Engineer: The site on this Streptomyces ParB N-terminal domain-containing protein is largely helical and rich in charged side chains. A binder has to accommodate their polar tips while covering the nonpolar carbon between them. Ours is a nanobody, numbered sequentially along the chain, as is the target.

Target: MTGMPYQGRLSTGLFNDRQIRAKEFNRWDQCHSAFTRGKRREIVDGYKAEITKRGGPKQPIWLDVDDATGHVYIGDGHHRAVALMELGVTEFAFHWRSCAKGGWFTMPPLERETFPFHLLSL

Starting nanobody: QVQLQESGGGLVQAGGSLRLSCAVSGITFSSYSLYWYRQAPGKQRELVAIIYVNGSTIYADSAKGRFTISRDNTKNTVYLQMDNLKPEDTAVYYCNAGNAVGQYWGQGTQVTVSS

The predicted pose of the binder on its target:
Amino acid sequence: MTGMPYQGRLSTGLFNDRQIRAKEFNRWDQCHSAFTRGKRREIVDGYKAEITKRGGPKQPIWLDVDDATGHVYIGDGHHRAVALMELGVTEFAFHWRSCAKGGWFTMPPLERETFPFHLLSL
Amino acid sequence: QVQLQESGGGLVQAGGSLRLSCAVSGITFSSYSLYWYRQAPGKQRELVAIIYVNGSTIYADSAKGRFTISRDNTKNTVYLQMDNLKPEDTAVYYCNAGNAVGQYWGQGTQVTVSS
Repeated sequence: MTGMPYQGRLSTGLFNDRQIRAKEFNRWDQCHSAFTRGKRREIVDGYKAEITKRGGPKQPIWLDVDDATGHVYIGDGHHRAVALMELGVTEFAFHWRSCAKGGWFTMPPLERETFPFHLLSL
Repeated sequence: QVQLQESGGGLVQAGGSLRLSCAVSGITFSSYSLYWYRQAPGKQRELVAIIYVNGSTIYADSAKGRFTISRDNTKNTVYLQMDNLKPEDTAVYYCNAGNAVGQYWGQGTQVTVSS
């Protein structure tokens, strides 16, 4: 099987409202606030333990690229992103996919299509 | 041996202030993010505040405007200044140090706010 998704690495410094945006929340500060307690906090703390033990998360973060705007969002991995930021980890592994505006998405191609890094330039 | 030792807890009346300290040894303190968590009886542990290596901070909504986290890398110590304390702030407070390769917890200090 040669259809594995592209896997890249990016700086965790890109997790901000101008570059890699939180999809579940309007802003990263809302995401951080929501993750201070309850089950979300338990999940973040679980990922912090996993990252420290393994040297990184088990699963790469999924980035969604909105085809209409070129905006990049966390598609899957908000709790992992918060855990990485809290631990001061500088880089993260990711997969990506193109998505239509409003949360629709396409399946990743079977070929290893590289990420459009220019979308993260300010 | 890594050690995190909290101090400064105690009994205080509502509206009062306390300053918690956490002295850290056995790690390169300046390379760690520092945290204060708290856990009230019968409740899940919650994050109170973070101070990152670069000095930036995050506060839980319950702490914002009343609590201030700070760090002194020359004394290997993280602080939590708690002002305008309320009975709802009653909990065991834990410090935590974390980075990509290590996480360490203190044993906790009791804060009790009476009305």

Analyst: All structures and effects here come from a structure prediction model, and real binding may differ. Each variant is compared with the parent sequence, meaning the best design so far.

Engineer: What happens with aspartate in place of Ser33, histidine in place of Tyr52 and threonine in place of Val101, one in each CDR?

Analyst: Together they are predicted to impair binding severely. In the parent, the binder's Ser33 hydrogen-bonds to the backbone of target Glu86, Tyr52 rests against that glutamate, and Val101 grazes target Thr52. The variant cannot be placed reliably. Aspartate might repel Glu86, but no single substitution can be blamed.

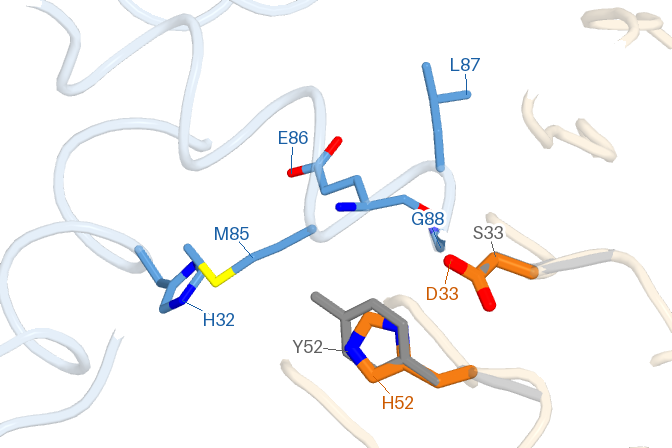
Asp33 and His52 overlaid on the parent's pose near target Met85, Glu86 and Leu87, with old side chains gray, new ones orange and target residues blue. Here and below, any dashes link polar atoms that lie close in one sampled model; some don't hold up in repeat predictions, and the text doesn't count them.

Engineer: And threonine in place of Val53, in CDR2?

Analyst: Predicted binding is essentially unchanged. Neither residue keeps steady contact with the target, so valine stays.

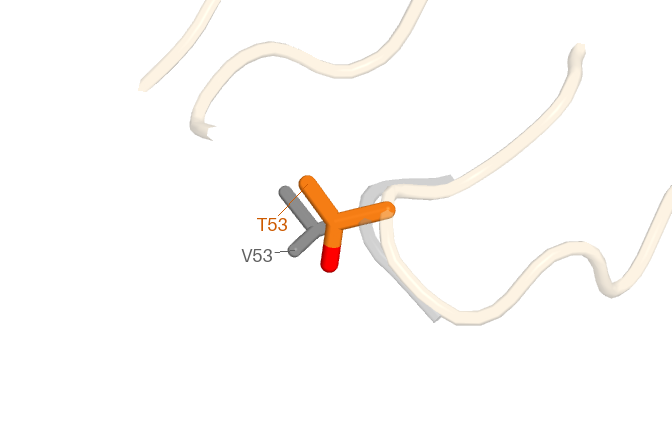
Threonine in place of Val53, with no target residue close enough to draw.

Engineer: What about lysine in place of Gly98, in CDR3?

Analyst: That comes out far behind in the prediction. Glycine just brushes target Leu87, and with lysine the binding mode becomes uncertain. A long, positive side chain may lack room or repel the target's nearby Lys48.

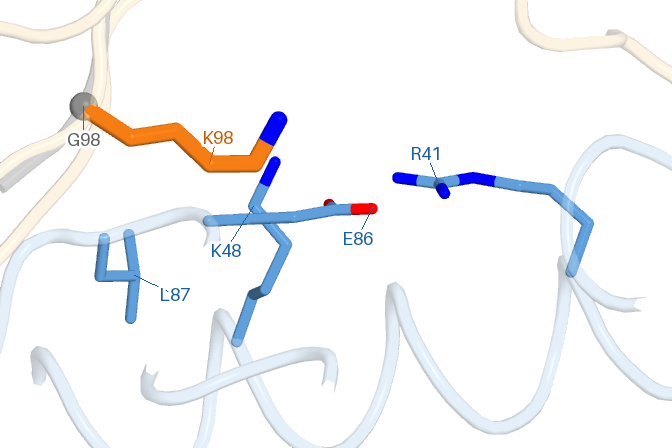
Lysine in place of Gly98, overlaid on the parent's pose near target Arg41, Lys48, Glu86 and Leu87.

Engineer: How does glutamate in place of Asn96, at the base of CDR3, fare?

Analyst: It is predicted to impair binding greatly. Asparagine makes only glancing contact with target Lys48. Glutamate could in principle pair with that lysine, yet no dependable complex emerges, so an opposite charge nearby is evidently not enough.

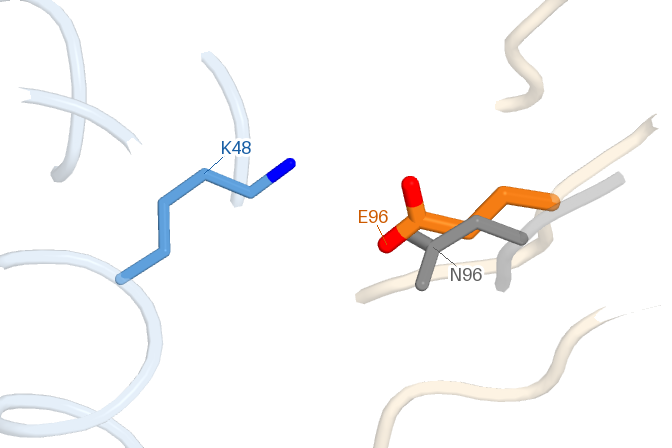
Glutamate in place of Asn96, beside target Lys48.

Engineer: Suppose we put arginine in place of Tyr35, in CDR1?

Analyst: The variant falls far behind in the prediction. Tyrosine lies against target Lys48 and Glu86, hydrogen-bonding to the lysine and to the glutamate's backbone. Arginine leaves the docking unresolved, perhaps because it trades a flat ring for a positive charge beside Lys48.

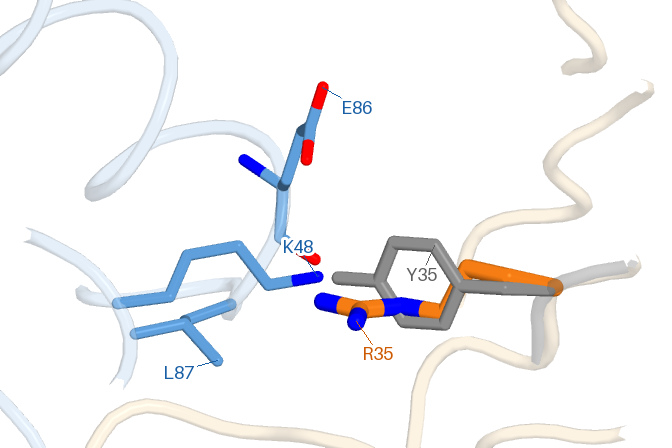
Arginine in place of Tyr35, overlaid on the parent's pose near target Lys48, Glu86 and Leu87.

Engineer: And valine in place of Asn96?

Analyst: This is also predicted to impair binding sharply, with no trustworthy placement. Since acidic and nonpolar replacements both do poorly, asparagine's small, neutral amide may matter more than its faint contact with target Lys48 suggests, possibly by shaping CDR3.

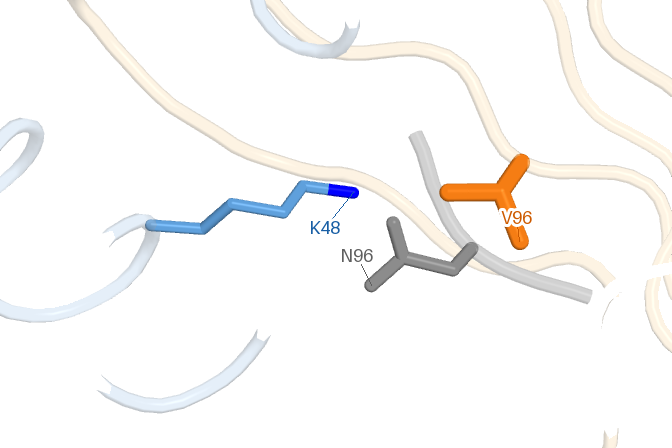
Valine in place of Asn96, beside target Lys48.

Engineer: What does leucine in place of Tyr52, in CDR2, do?

Analyst: It is predicted to improve binding, and the variant becomes the parent sequence. Leucine covers target Glu86, as tyrosine does, while the binder's Tyr35 shifts its hydrogen bond from that glutamate's backbone to its side chain. Binder Tyr37 no longer nestles against target Arg41, nor binder Glu46 against target Arg37. A smaller nonpolar group may let Glu86 settle more comfortably.

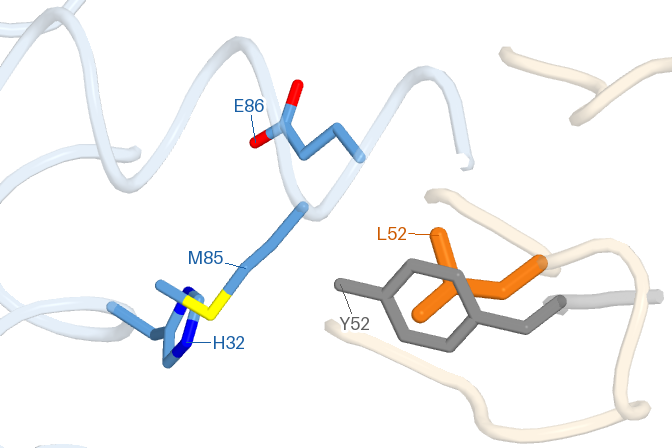
Leucine in place of Tyr52, near target His32, Met85 and Glu86.

Engineer: What about tyrosine in place of Ile50, also in CDR2?

Analyst: It comes out far behind in the prediction. Tyrosine keeps isoleucine's contact with target Glu86 and adds hydrogen bonds to it and to target His32. However, the binder's Tyr37 loses its hydrogen bonds to target Arg41 and Asp45, and Tyr35 no longer leans on target Lys48. The bulky ring may gain local contacts by displacing its neighbors.

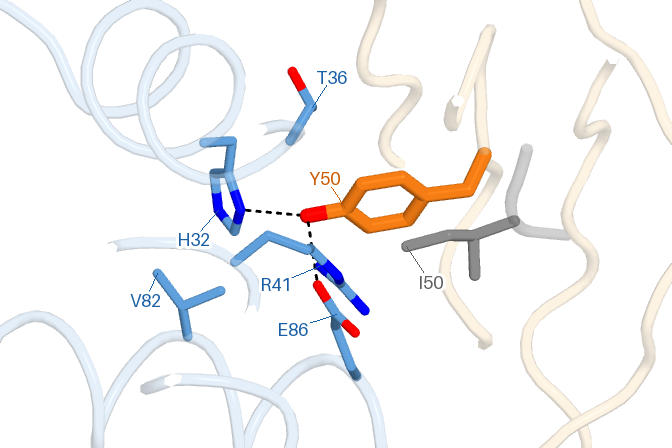
Tyrosine in place of Ile50, among target His32, Thr36, Arg41 and Glu86.

Engineer: And lysine in place of the binder's Ser33?

Analyst: A large loss of binding is predicted. Serine's hydrogen bond to the backbone of target Glu86 gives way to an ill-defined complex. A short hydroxyl group probably suits that backbone better than a long, charged chain.

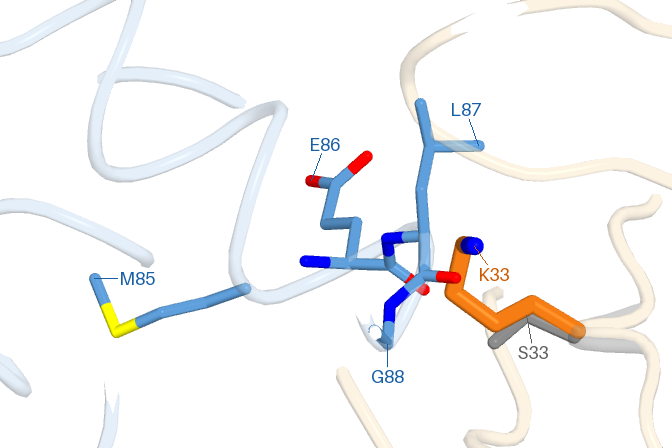
Lysine in place of Ser33, overlaid on the parent's pose near target Met85, Glu86 and Leu87.

Engineer: Take histidine in place of Tyr35, glutamate in place of Ile50 and asparagine in place of Leu52. How do they fare?

Analyst: The combination lands far behind in the prediction. All three parent residues lie against target Glu86, and the variant finds no convincing orientation. Making that cover more polar, with an acid beside an acid, may be costly, though the individual effects cannot be separated.

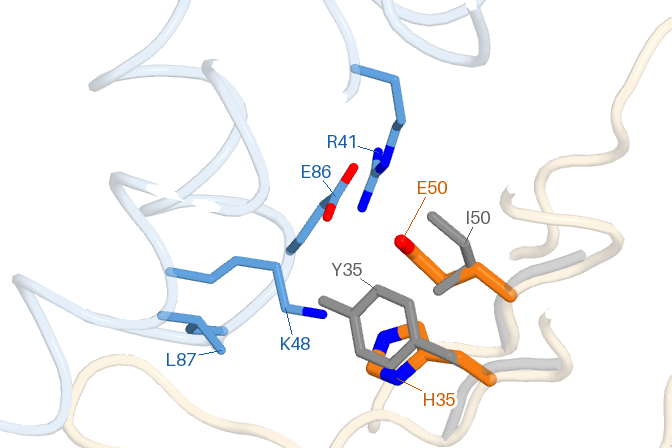
His35 and Glu50 overlaid on the parent's pose near target Arg41, Lys48, Glu86 and Leu87.

Engineer: What about phenylalanine in place of Tyr35, with isoleucine in place of both Val101 and Gln103 in CDR3?

Analyst: This variant comes out ahead in the prediction, and all three substitutions enter the parent sequence. Phe35 stays against target Glu86 but gives up tyrosine's hydrogen bond and its contact with target Lys48. Ile101, like valine, only skims target Thr52. Ile103 loses glutamine's hydrogen bond to the Lys48 backbone but spreads across target Lys48, Thr52 and Leu87.

Elsewhere, binder Tyr37 loses its bond to Lys48, while binder Gln44, Glu46 and Leu47 gain contacts along target Thr36 to Gly38. Better nonpolar coverage may outweigh the lost bonds, but the credit belongs to the set.

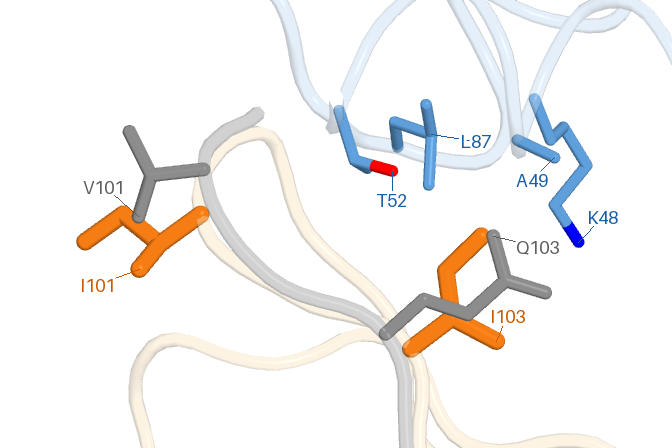
Isoleucine in place of Gln103 and Val101, near target Lys48, Ala49, Thr52 and Leu87.

Engineer: And tryptophan in place of Tyr59 in CDR2, valine in place of Gly102 and alanine in place of Ile103?

Analyst: These are predicted to impair binding heavily. Trp59, like tyrosine, only grazes the target, and Val102 loses glycine's light touch on target Thr52. Ala103 no longer reaches target Lys48, Thr52 or Leu87, and binder Tyr37 loses its bonds to target Arg41 and Asp45. Those losses plausibly contribute, though none is tested alone.

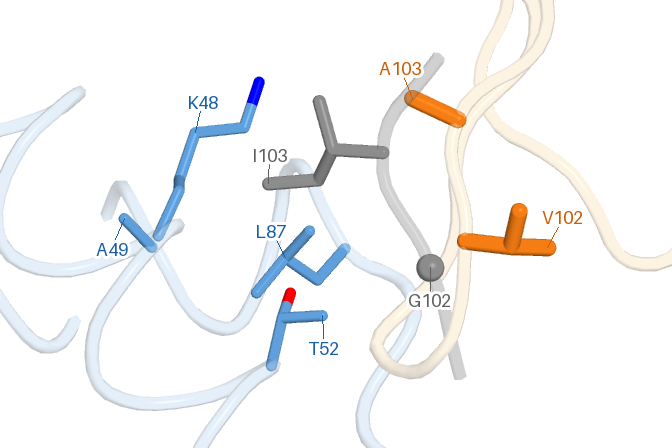
Alanine in place of Ile103 and valine in place of Gly102, near target Lys48, Ala49, Thr52 and Leu87.

Engineer: How about isoleucine in place of Gly102 by itself?

Analyst: That trails far behind in the prediction. Either residue only brushes target Thr52, and just the contact of binder Gln44 with target Gly38 disappears. The contacts hardly explain this; the loop may need glycine's backbone freedom.

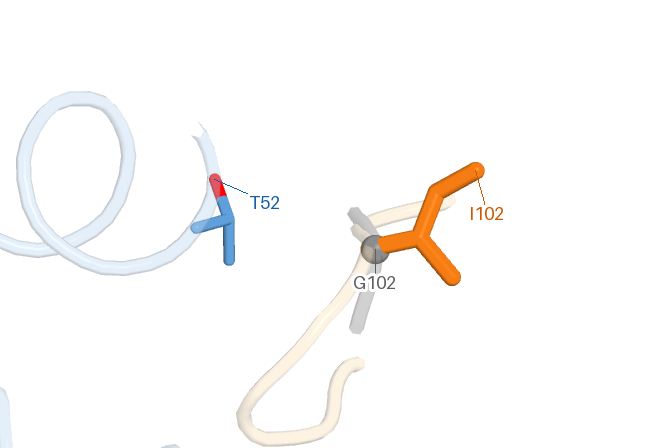
Isoleucine in place of Gly102, beside target Thr52.

Engineer: What happens with glycine in place of Ile50?

Analyst: It is predicted to improve binding and joins the parent sequence. Position 50 loses contact with target Glu86, but the binder's Ile58 now reaches that glutamate, and the backbone of binder Tyr59 hydrogen-bonds to target Ser33. Given tyrosine's poor showing here, less bulk may let CDR2 seat better.

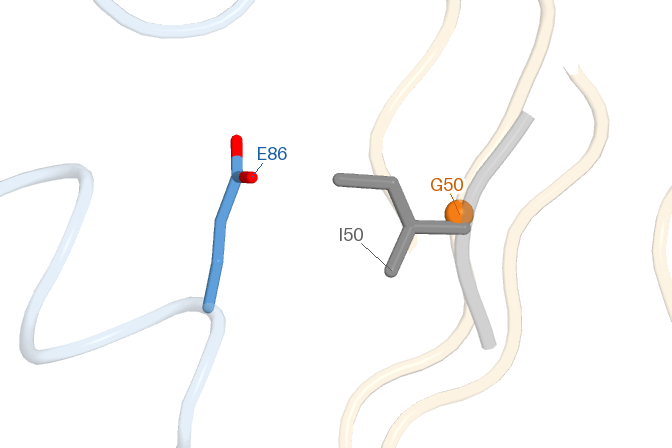
Glycine in place of Ile50, near target Glu86.

Engineer: And leucine in place of Tyr59?

Analyst: The prediction is about level, so tyrosine remains. The hydrogen bond to target Ser33 survives, understandably, since it uses the binder's backbone. Binder Leu52 slips off target Glu86 at no evident cost.

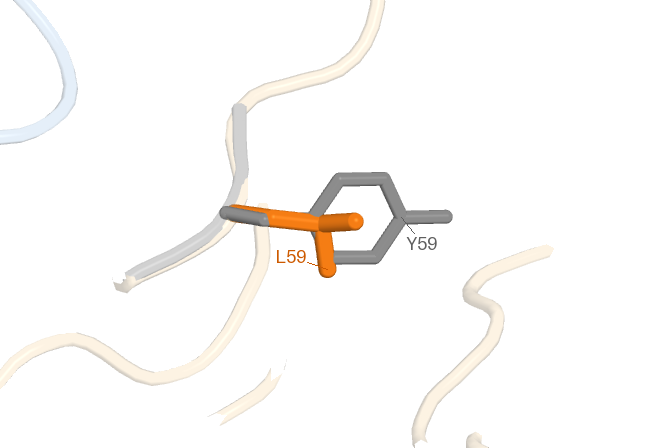
Leucine in place of Tyr59, with no target residue close enough to draw.

Engineer: What of alanine in place of both Tyr59 and Gly102, with leucine in place of Asn99 in CDR3?

Analyst: Binding is predicted to be greatly impaired. In the parent, Tyr59's backbone bonds to target Ser33, while Asn99 and Gly102 sit at the fringe near target Thr52. The variant's placement is unreliable. Losing Gly102 is again a suspect, but either other substitution could contribute.

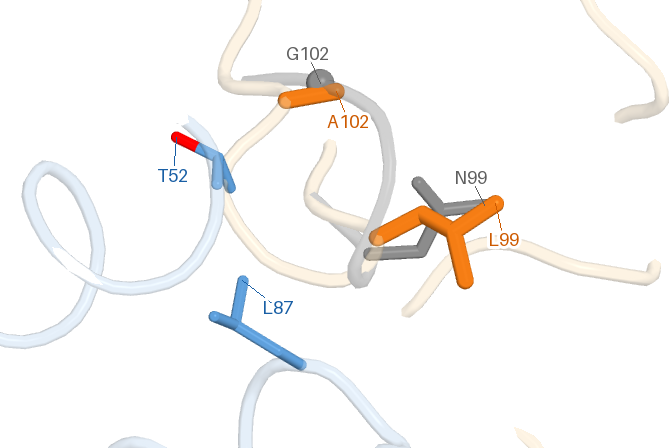
Leu99 and Ala102 overlaid on the parent's pose near target Thr52 and Leu87.

Engineer: How does histidine in place of Ile58, in CDR2, fare?

Analyst: It comes out far behind in the prediction. Isoleucine fits against target His32 and Glu86, whereas histidine yields no credible complex. A flat, polar ring is probably a poor substitute for that branched hydrocarbon.

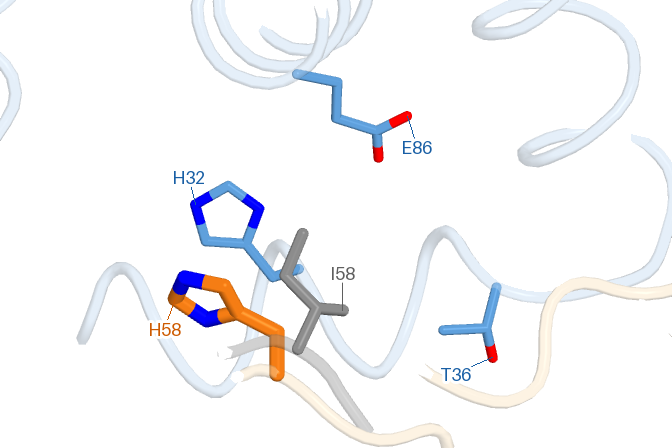
Histidine in place of Ile58, overlaid on the parent's pose near target His32, Thr36 and Glu86.

Engineer: And isoleucine in place of Leu52?

Analyst: Predicted binding holds steady, and leucine stays. Isoleucine keeps the contact with target Glu86 and adds target Met85, suggesting that either aliphatic shape serves.

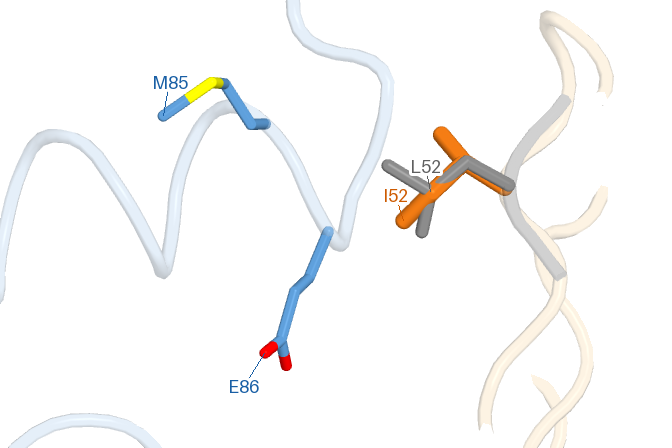
Isoleucine in place of Leu52, beside target Met85 and Glu86.

Engineer: Which design is best overall?

Analyst: The one carrying Phe35, Gly50, Leu52, Ile101 and Ile103. It comes out far ahead of the start in the prediction, with a confidently modelled interface.

Final nanobody: QVQLQESGGGLVQAGGSLRLSCAVSGITFSSYSLFWYRQAPGKQRELVAGILVNGSTIYADSAKGRFTISRDNTKNTVYLQMDNLKPEDTAVYYCNAGNAIGIYWGQGTQVTVSS

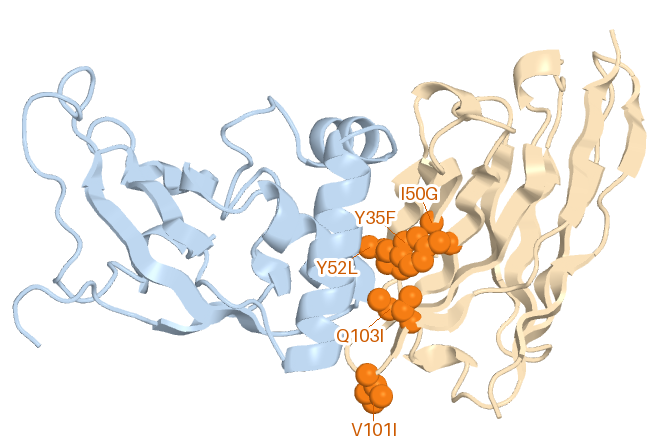
The final complex, with the target pale blue, the binder pale orange and side chains that differ from the start as orange spheres.

Engineer: So what does this target want from a binder?

Analyst: The predictions favor nonpolar cover around target Glu86, supplied by the binder's Phe35, Ile58 and leucine or isoleucine at 52, with glycine leaving room at 50. The best design also lays Ile103 across target Lys48, Thr52 and Leu87.

Polar contacts complete the modelled interface. Binder Ser33 bonds to the Glu86 backbone, Tyr37 to target Arg41 and Asp45, and Gln44 to target Glu42. The backbones of binder Leu47, Tyr59 and Ala100 engage target Thr36, Ser33 and Leu87, respectively.

The predictions favor keeping the binder's Asn96, Gly98 and Gly102 despite their scant contact. They argue against bulk at 50, histidine at 58, and added charge at 33, 35, 96 or 98, even with an opposite charge nearby on the target.